Researcher: What surface of the target does the nanobody cover?

Modeller: It lies across a mostly helical face of an AraC family transcriptional regulator from Vibrio ishigakensis, possibly a single domain of the protein, where charged side chains mix with hydrophobic ones. All structures and effects on binding here are computed predictions, not measurements.

Researcher: The target sequence is MVSNLIKESLEIGFLDRVINFIESKLESEISLPMLSQYLGVSESTVKRKLASEKHTFSELVRDKRVSRGATLLRAGRTPITQIADACGYKTAAHFSAAFKSVYGCTPKTFRRERRQP

The starting nanobody is QVQLVESGGGLVQTGDSLRLSCAASGRTSLILSMGWFRQAPGKERELVAAIIIAGGMTYYADFAKGRFTISRDNAKNMLYLRMSSLKPEDTAVYYCAAAARLSNRFGPEDLDYWGQGTQVTVSS

Here is the predicted structure of the unmutated complex.
Amino acid sequence: MVSNLIKESLEIGFLDRVINFIESKLESEISLPMLSQYLGVSESTVKRKLASEKHTFSELVRDKRVSRGATLLRAGRTPITQIADACGYKTAAHFSAAFKSVYGCTPKTFRRERRQP
Amino acid sequence: QVQLVESGGGLVQTGDSLRLSCAASGRTSLILSMGWFRQAPGKERELVAAIIIAGGMTYYADFAKGRFTISRDNAKNMLYLRMSSLKPEDTAVYYCAAAARLSNRFGPEDLDYWGQGTQVTVSS
Repeated sequence: MVSNLIKESLEIGFLDRVINFIESKLESEISLPMLSQYLGVSESTVKRKLASEKHTFSELVRDKRVSRGATLLRAGRTPITQIADACGYKTAAHFSAAFKSVYGCTPKTFRRERRQP
Repeated sequence: QVQLVESGGGLVQTGDSLRLSCAASGRTSLILSMGWFRQAPGKERELVAAIIIAGGMTYYADFAKGRFTISRDNAKNMLYLRMSSLKPEDTAVYYCAAAARLSNRFGPEDLDYWGQGTQVTVSS
């Protein structure tokens, strides 16, 4: 366990480690303290390193969750409330706001407009 | 990191079609969106078309709608721009670009990686 963690940190970059963590927790509560503990560095160090690559932790989480949401919206007819839950959002409203901030339209519009039977 | 290499540019005549290709290599799993930009002499670089990879949502500049089509081959990490009904005003250097973050804006400052560009010249 520890040997594999050390090997991963030596062979992949900081951003890759953050993304791997987020993807492993996507359906669950994700917090900066959890990431900080996983990486073994302070929250301020995490924030500083992400900012140097023009990222924030919250934007990375949102981007991955919304990307999963887009995939699920295209894959079938799963209700938006269930998609929001599968993407780690507590409410369909929070999911819809995050989705619109990225895609420029609501999940309902996104699903409807790509439909051509 | 991520390298982008464009190809397919050249000299064509008004009314012709042309397909631009962009090969992405390196840490391509970081890429969340891609786009084509163009820059004519004396003008600023401007969006032609963009795609968000997850879900395949596409965005087009007004001048490109109905004439240009952006598409992506995920298995080959290739981005394409099919341009039809070309006009002399489409003459420009065309750039492939990619971002490791998502936005509903596609200004040059919103992209993280850029290709070297490929010249498209449309003669009358």

Numbering runs sequentially along each chain, without an antibody scheme, and each design is compared with the best so far, the working design. What does p.Asn104Asp in CDR3 do?

Modeller: The modelled interface deteriorates sharply. Binder Asn104 rests against target Gly104, whereas the aspartate version has no reliable pose. The shapes are similar, so a negative charge, or the loss of the amide's hydrogen bond donor, probably suits this spot poorly.

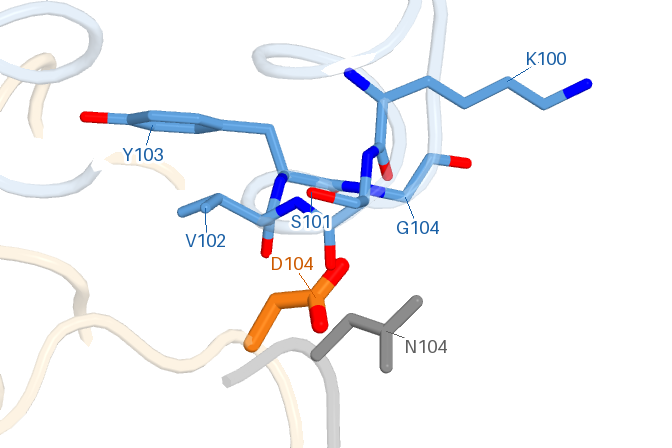
The p.Asn104Asp variant is laid onto the earlier pose near target Val102, Tyr103 and Gly104, with the old side chain gray, the new one orange and target residues blue. Here and below, any dashes link polar atoms that lie close in one sampled model; a bond that most other predictions lack is treated as absent in the text.

Researcher: And p.Leu30Phe in CDR1?

Modeller: Computed binding goes down a long way. Leucine only grazes target Asp16 and Ile19; phenylalanine presses against both, plus Asn20 and Glu23, but the pose shifts. New contacts form with target Lys54, His55 and Lys64, while binder Arg27 loses its salt bridge to target Asp16, and binder Tyr59 and Leu102 lose hydrogen bonds to target Tyr103 and Arg62, respectively. The ring seems to gain local packing at the expense of the wider fit.

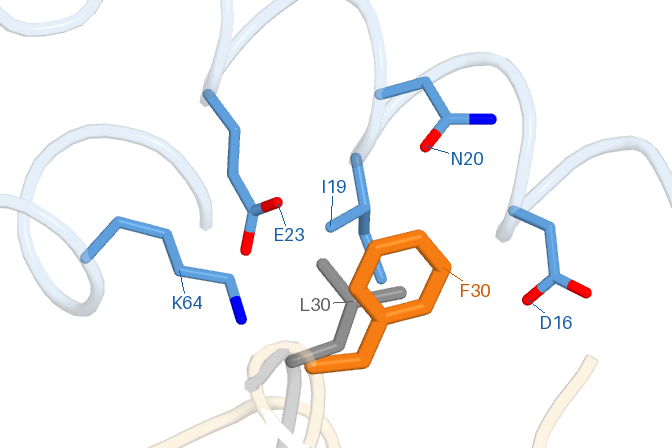
For p.Leu30Phe, the old binder is laid onto the new pose beside target Asp16, Ile19, Asn20 and Glu23.

Researcher: How does p.Gly55Arg in CDR2 fare?

Modeller: It is predicted to be very harmful. The glycine's backbone hydrogen bonds to target Arg74, and with arginine no convincing complex emerges. A long, positive side chain may be both crowded and repelled there.

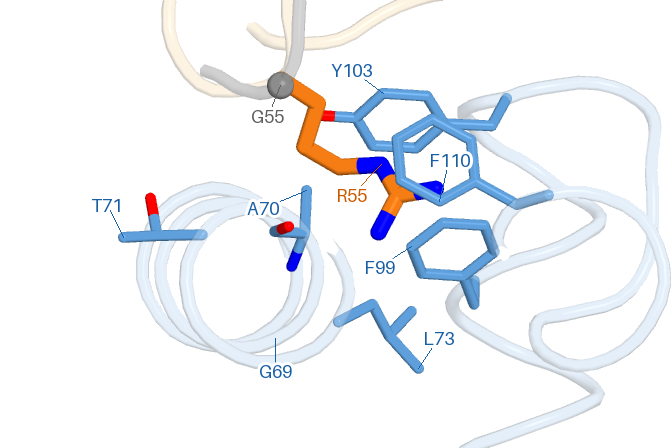
The p.Gly55Arg variant is laid onto the earlier pose near target Ala70, Thr71, Leu73 and Tyr103.

Researcher: What about p.Arg101His in CDR3?

Modeller: Predicted affinity falls steeply. Binder Arg101 lies against target His55, but histidine leaves the docking uncertain. Shorter and mostly neutral, it may lack the reach or charge that suits a patch near target Glu59 and Asp63.

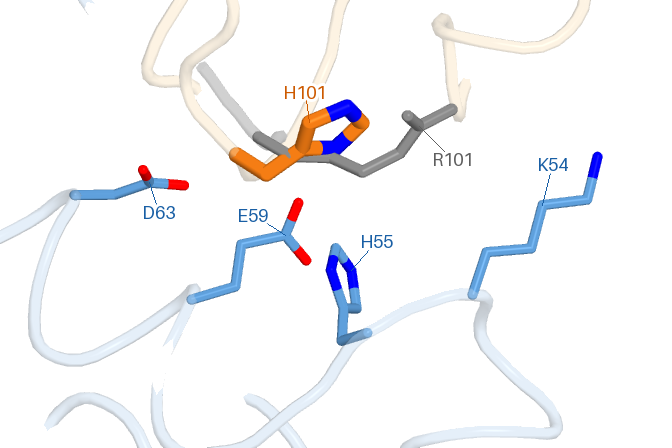
The p.Arg101His site is shown with target Lys54, His55, Glu59 and Asp63.

Researcher: Next door, p.Leu102Gln?

Modeller: The modelled interaction gets much weaker. Binder Leu102 packs against target Asp63 and Val102, and its backbone hydrogen bonds to target Arg62 and Asp63. Glutamine gives no dependable pose despite offering the same backbone groups, which suggests that the hydrophobic side chain seats the loop.

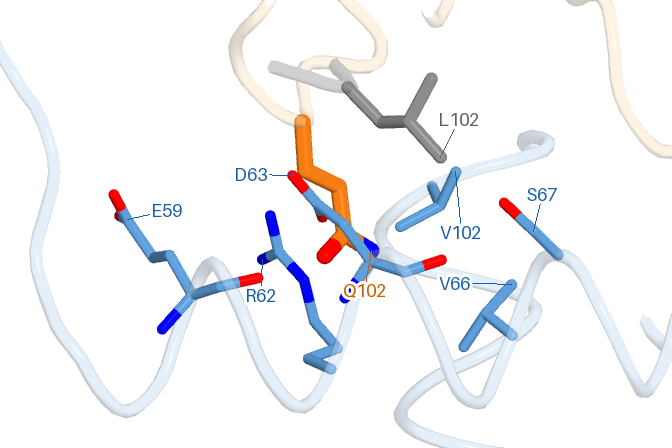
The p.Leu102Gln variant is laid onto the earlier pose among target Arg62, Asp63, Val66 and Val102.

Researcher: What happens with p.Ala100Pro in the same loop?

Modeller: Computed binding drops heavily. Alanine just brushes target His55, yet with proline the nanobody has no credible placement. Proline restricts the backbone and removes its amide hydrogen, so it may distort CDR3.

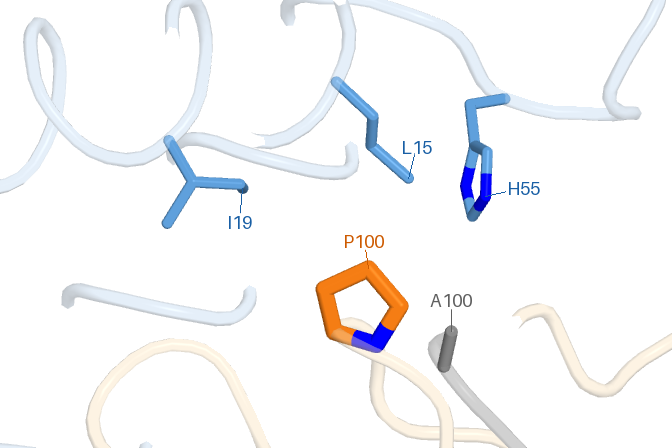
The p.Ala100Pro site appears with target Leu15, Ile19 and His55.

Researcher: And p.Ser103Thr, also in CDR3?

Modeller: The modelled interface deteriorates. Either residue makes only glancing contact with target Val102. Neighbouring binder Leu102 gains packing against target Val66 but loses its hydrogen bond to target Arg62, so the extra methyl may nudge the loop.

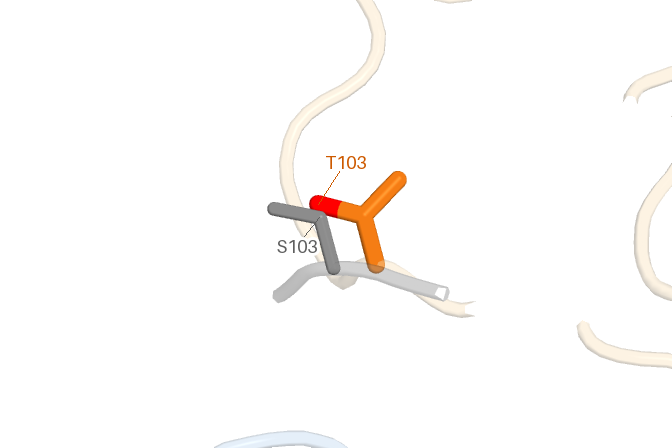
This close-up shows p.Ser103Thr, with no target residue near enough to draw.

Researcher: Back in CDR2, what does p.Gly55Val do?

Modeller: Predicted affinity falls a great deal. Glycine's arrangement against target Arg74 again gives way to an unreliable pose. Valine is uncharged, so lack of room, or a backbone shape that favors glycine, better explains both replacements.

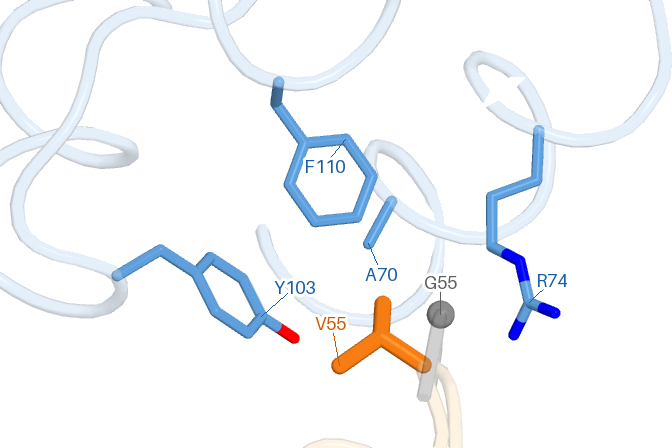
The p.Gly55Val site is shown with target Ala70, Arg74, Tyr103 and Phe110.

Researcher: And p.Ala54Phe beside it?

Modeller: The modelled interaction gets far weaker. Phenylalanine keeps alanine's packing against target Ser67 and its backbone hydrogen bond to target Tyr103, but gains no new partner, and binder Leu102 loses its bond to target Arg62. Bulk may disturb the seating, though these contacts hardly explain so large a change.

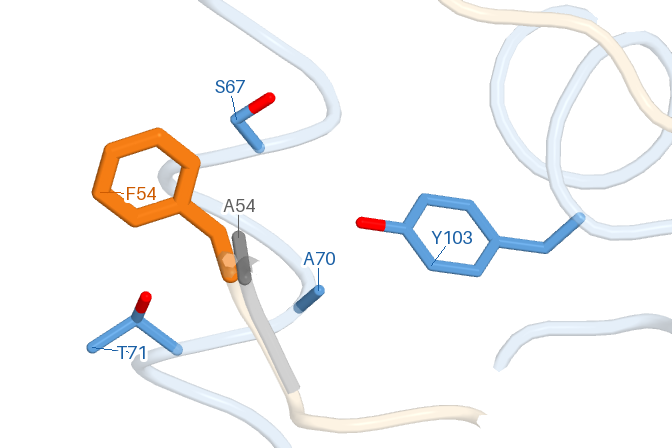
The p.Ala54Phe site appears with target Ser67, Ala70, Thr71 and Tyr103.

Researcher: How about p.Met57Ile in CDR2?

Modeller: Computed binding goes down. Both residues sit against target Tyr103 and Phe110. Binder Arg27 adds packing against target Asp16, but binder Tyr59 loses its hydrogen bond to the backbone of target Tyr103. Branching close to the backbone may fit this patch less well than flexible methionine.

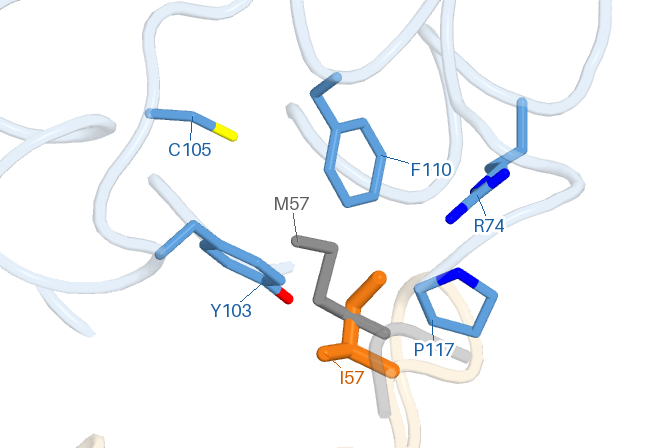
The p.Met57Ile site is shown with target Tyr103, Cys105 and Phe110.

Researcher: What comes of p.Ser33Arg in CDR1?

Modeller: Predicted affinity rises, and this becomes the working design. Neither serine nor arginine touches the target consistently, and the only gain is binder Arg27 packing against target Ile12. The effect may be indirect, through loop shape; the contacts do not settle it.

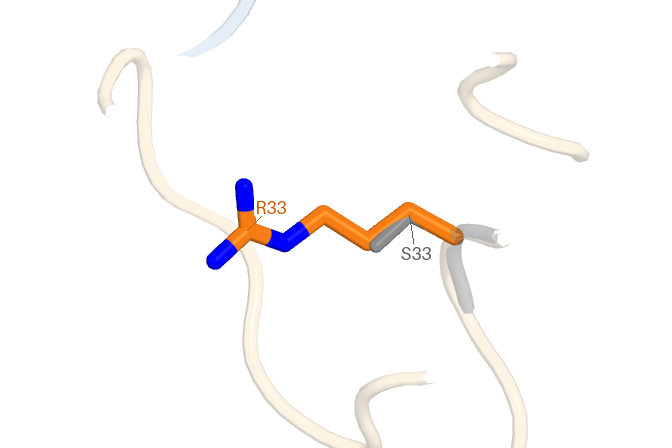
This close-up shows p.Ser33Arg, with no target residue within drawing range.

Researcher: With that in place, p.Met57Phe?

Modeller: The modelled interface improves, so this replacement is carried forward too. In the working design, methionine contacts target Tyr103, Cys105 and Phe110. Phenylalanine keeps those and reaches Glu113, Arg114, Arg115 and Gln116 in the target's C-terminal tail. Binder Thr58 also forms backbone-to-backbone hydrogen bonds with target Arg114 and Gln116. The flat ring plausibly gives the tail a surface to settle against, which methionine and isoleucine do not.

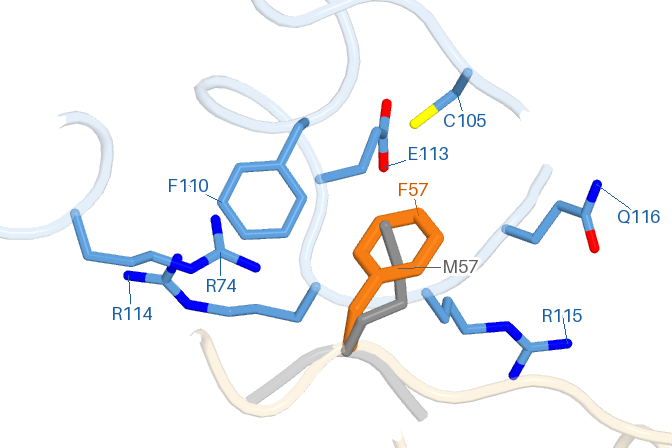
The p.Met57Phe site appears with target Cys105, Phe110 and Glu113 through Gln116.

Researcher: What does p.Gly55Ile do on this background?

Modeller: It is predicted to be severely harmful. Glycine still bonds to target Arg74 through its backbone, while isoleucine yields no trustworthy pose. Like arginine and valine, it probably cannot be accommodated in this turn.

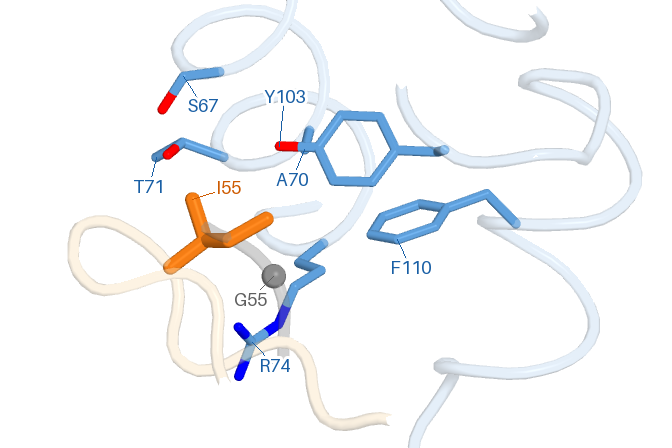
The p.Gly55Ile site is shown with target Ala70, Thr71, Arg74 and Tyr103.

Researcher: And p.Arg27Leu in CDR1?

Modeller: Computed binding goes down sharply. By now binder Arg27 has no persistent target contact; leucine skims target Asp16, and binder Leu102 gains packing against target Val66. That does not account for the drop, though losing a positive charge near the aspartate might contribute.

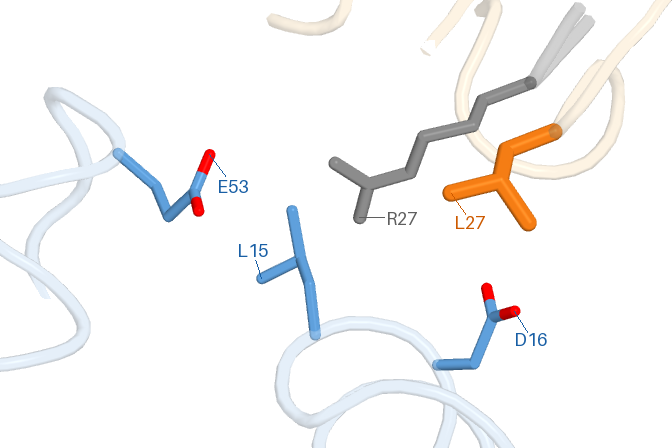
The p.Arg27Leu site appears with target Leu15, Asp16 and Glu53.

Researcher: How does p.Ser103Thr fare in the current working design?

Modeller: The modelled interaction gets weaker again. The light touch on target Val102 remains, and this time no other contact changes. The hydrogen bond lost earlier therefore cannot be the whole explanation, and the cause stays unclear.

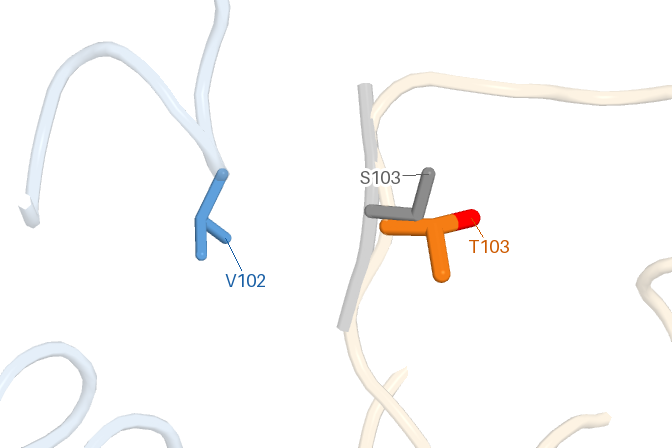
The p.Ser103Thr site is shown beside target Val102.

Researcher: Which design comes out best overall?

Modeller: The one carrying p.Ser33Arg/p.Met57Phe, with a confidently modelled interface and much stronger predicted binding than the start.

Its sequence is QVQLVESGGGLVQTGDSLRLSCAASGRTSLILRMGWFRQAPGKERELVAAIIIAGGFTYYADFAKGRFTISRDNAKNMLYLRMSSLKPEDTAVYYCAAAARLSNRFGPEDLDYWGQGTQVTVSS

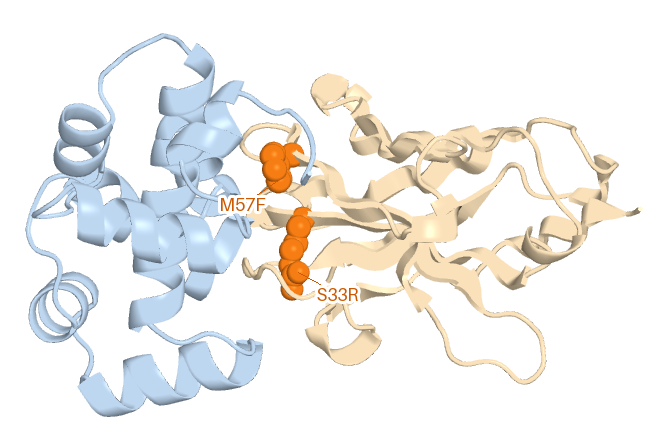
The whole final complex has the target pale blue, the binder pale orange and the side chains of p.Ser33Arg/p.Met57Phe as orange spheres.

Researcher: So what does this target want from a binder?

Modeller: The predictions favor a CDR2 fitted around target Tyr103, with binder Ile52 packing against it, small Ala54 and Tyr59 hydrogen bonding to it, and Gly55 meeting target Arg74. Aromatic Phe57 suits the patch around target Phe110 and, with binder Thr58, Tyr59 and Tyr60, engages the tail. In CDR3 they favor hydrophobic Leu102 against target Asp63 and Val102, with its backbone bonds intact, and neutral Asn104. Binder Leu32 also rests on target Asp63, while arginines at binder positions 27, 33 and 101 are preferred despite lacking steady contacts in the final model.

On the binder, they argue against side chains at 55, phenylalanine at 30 or 54, branching near the backbone at 57 or 103, proline at 100, polar glutamine at 102 and a negative charge at 104.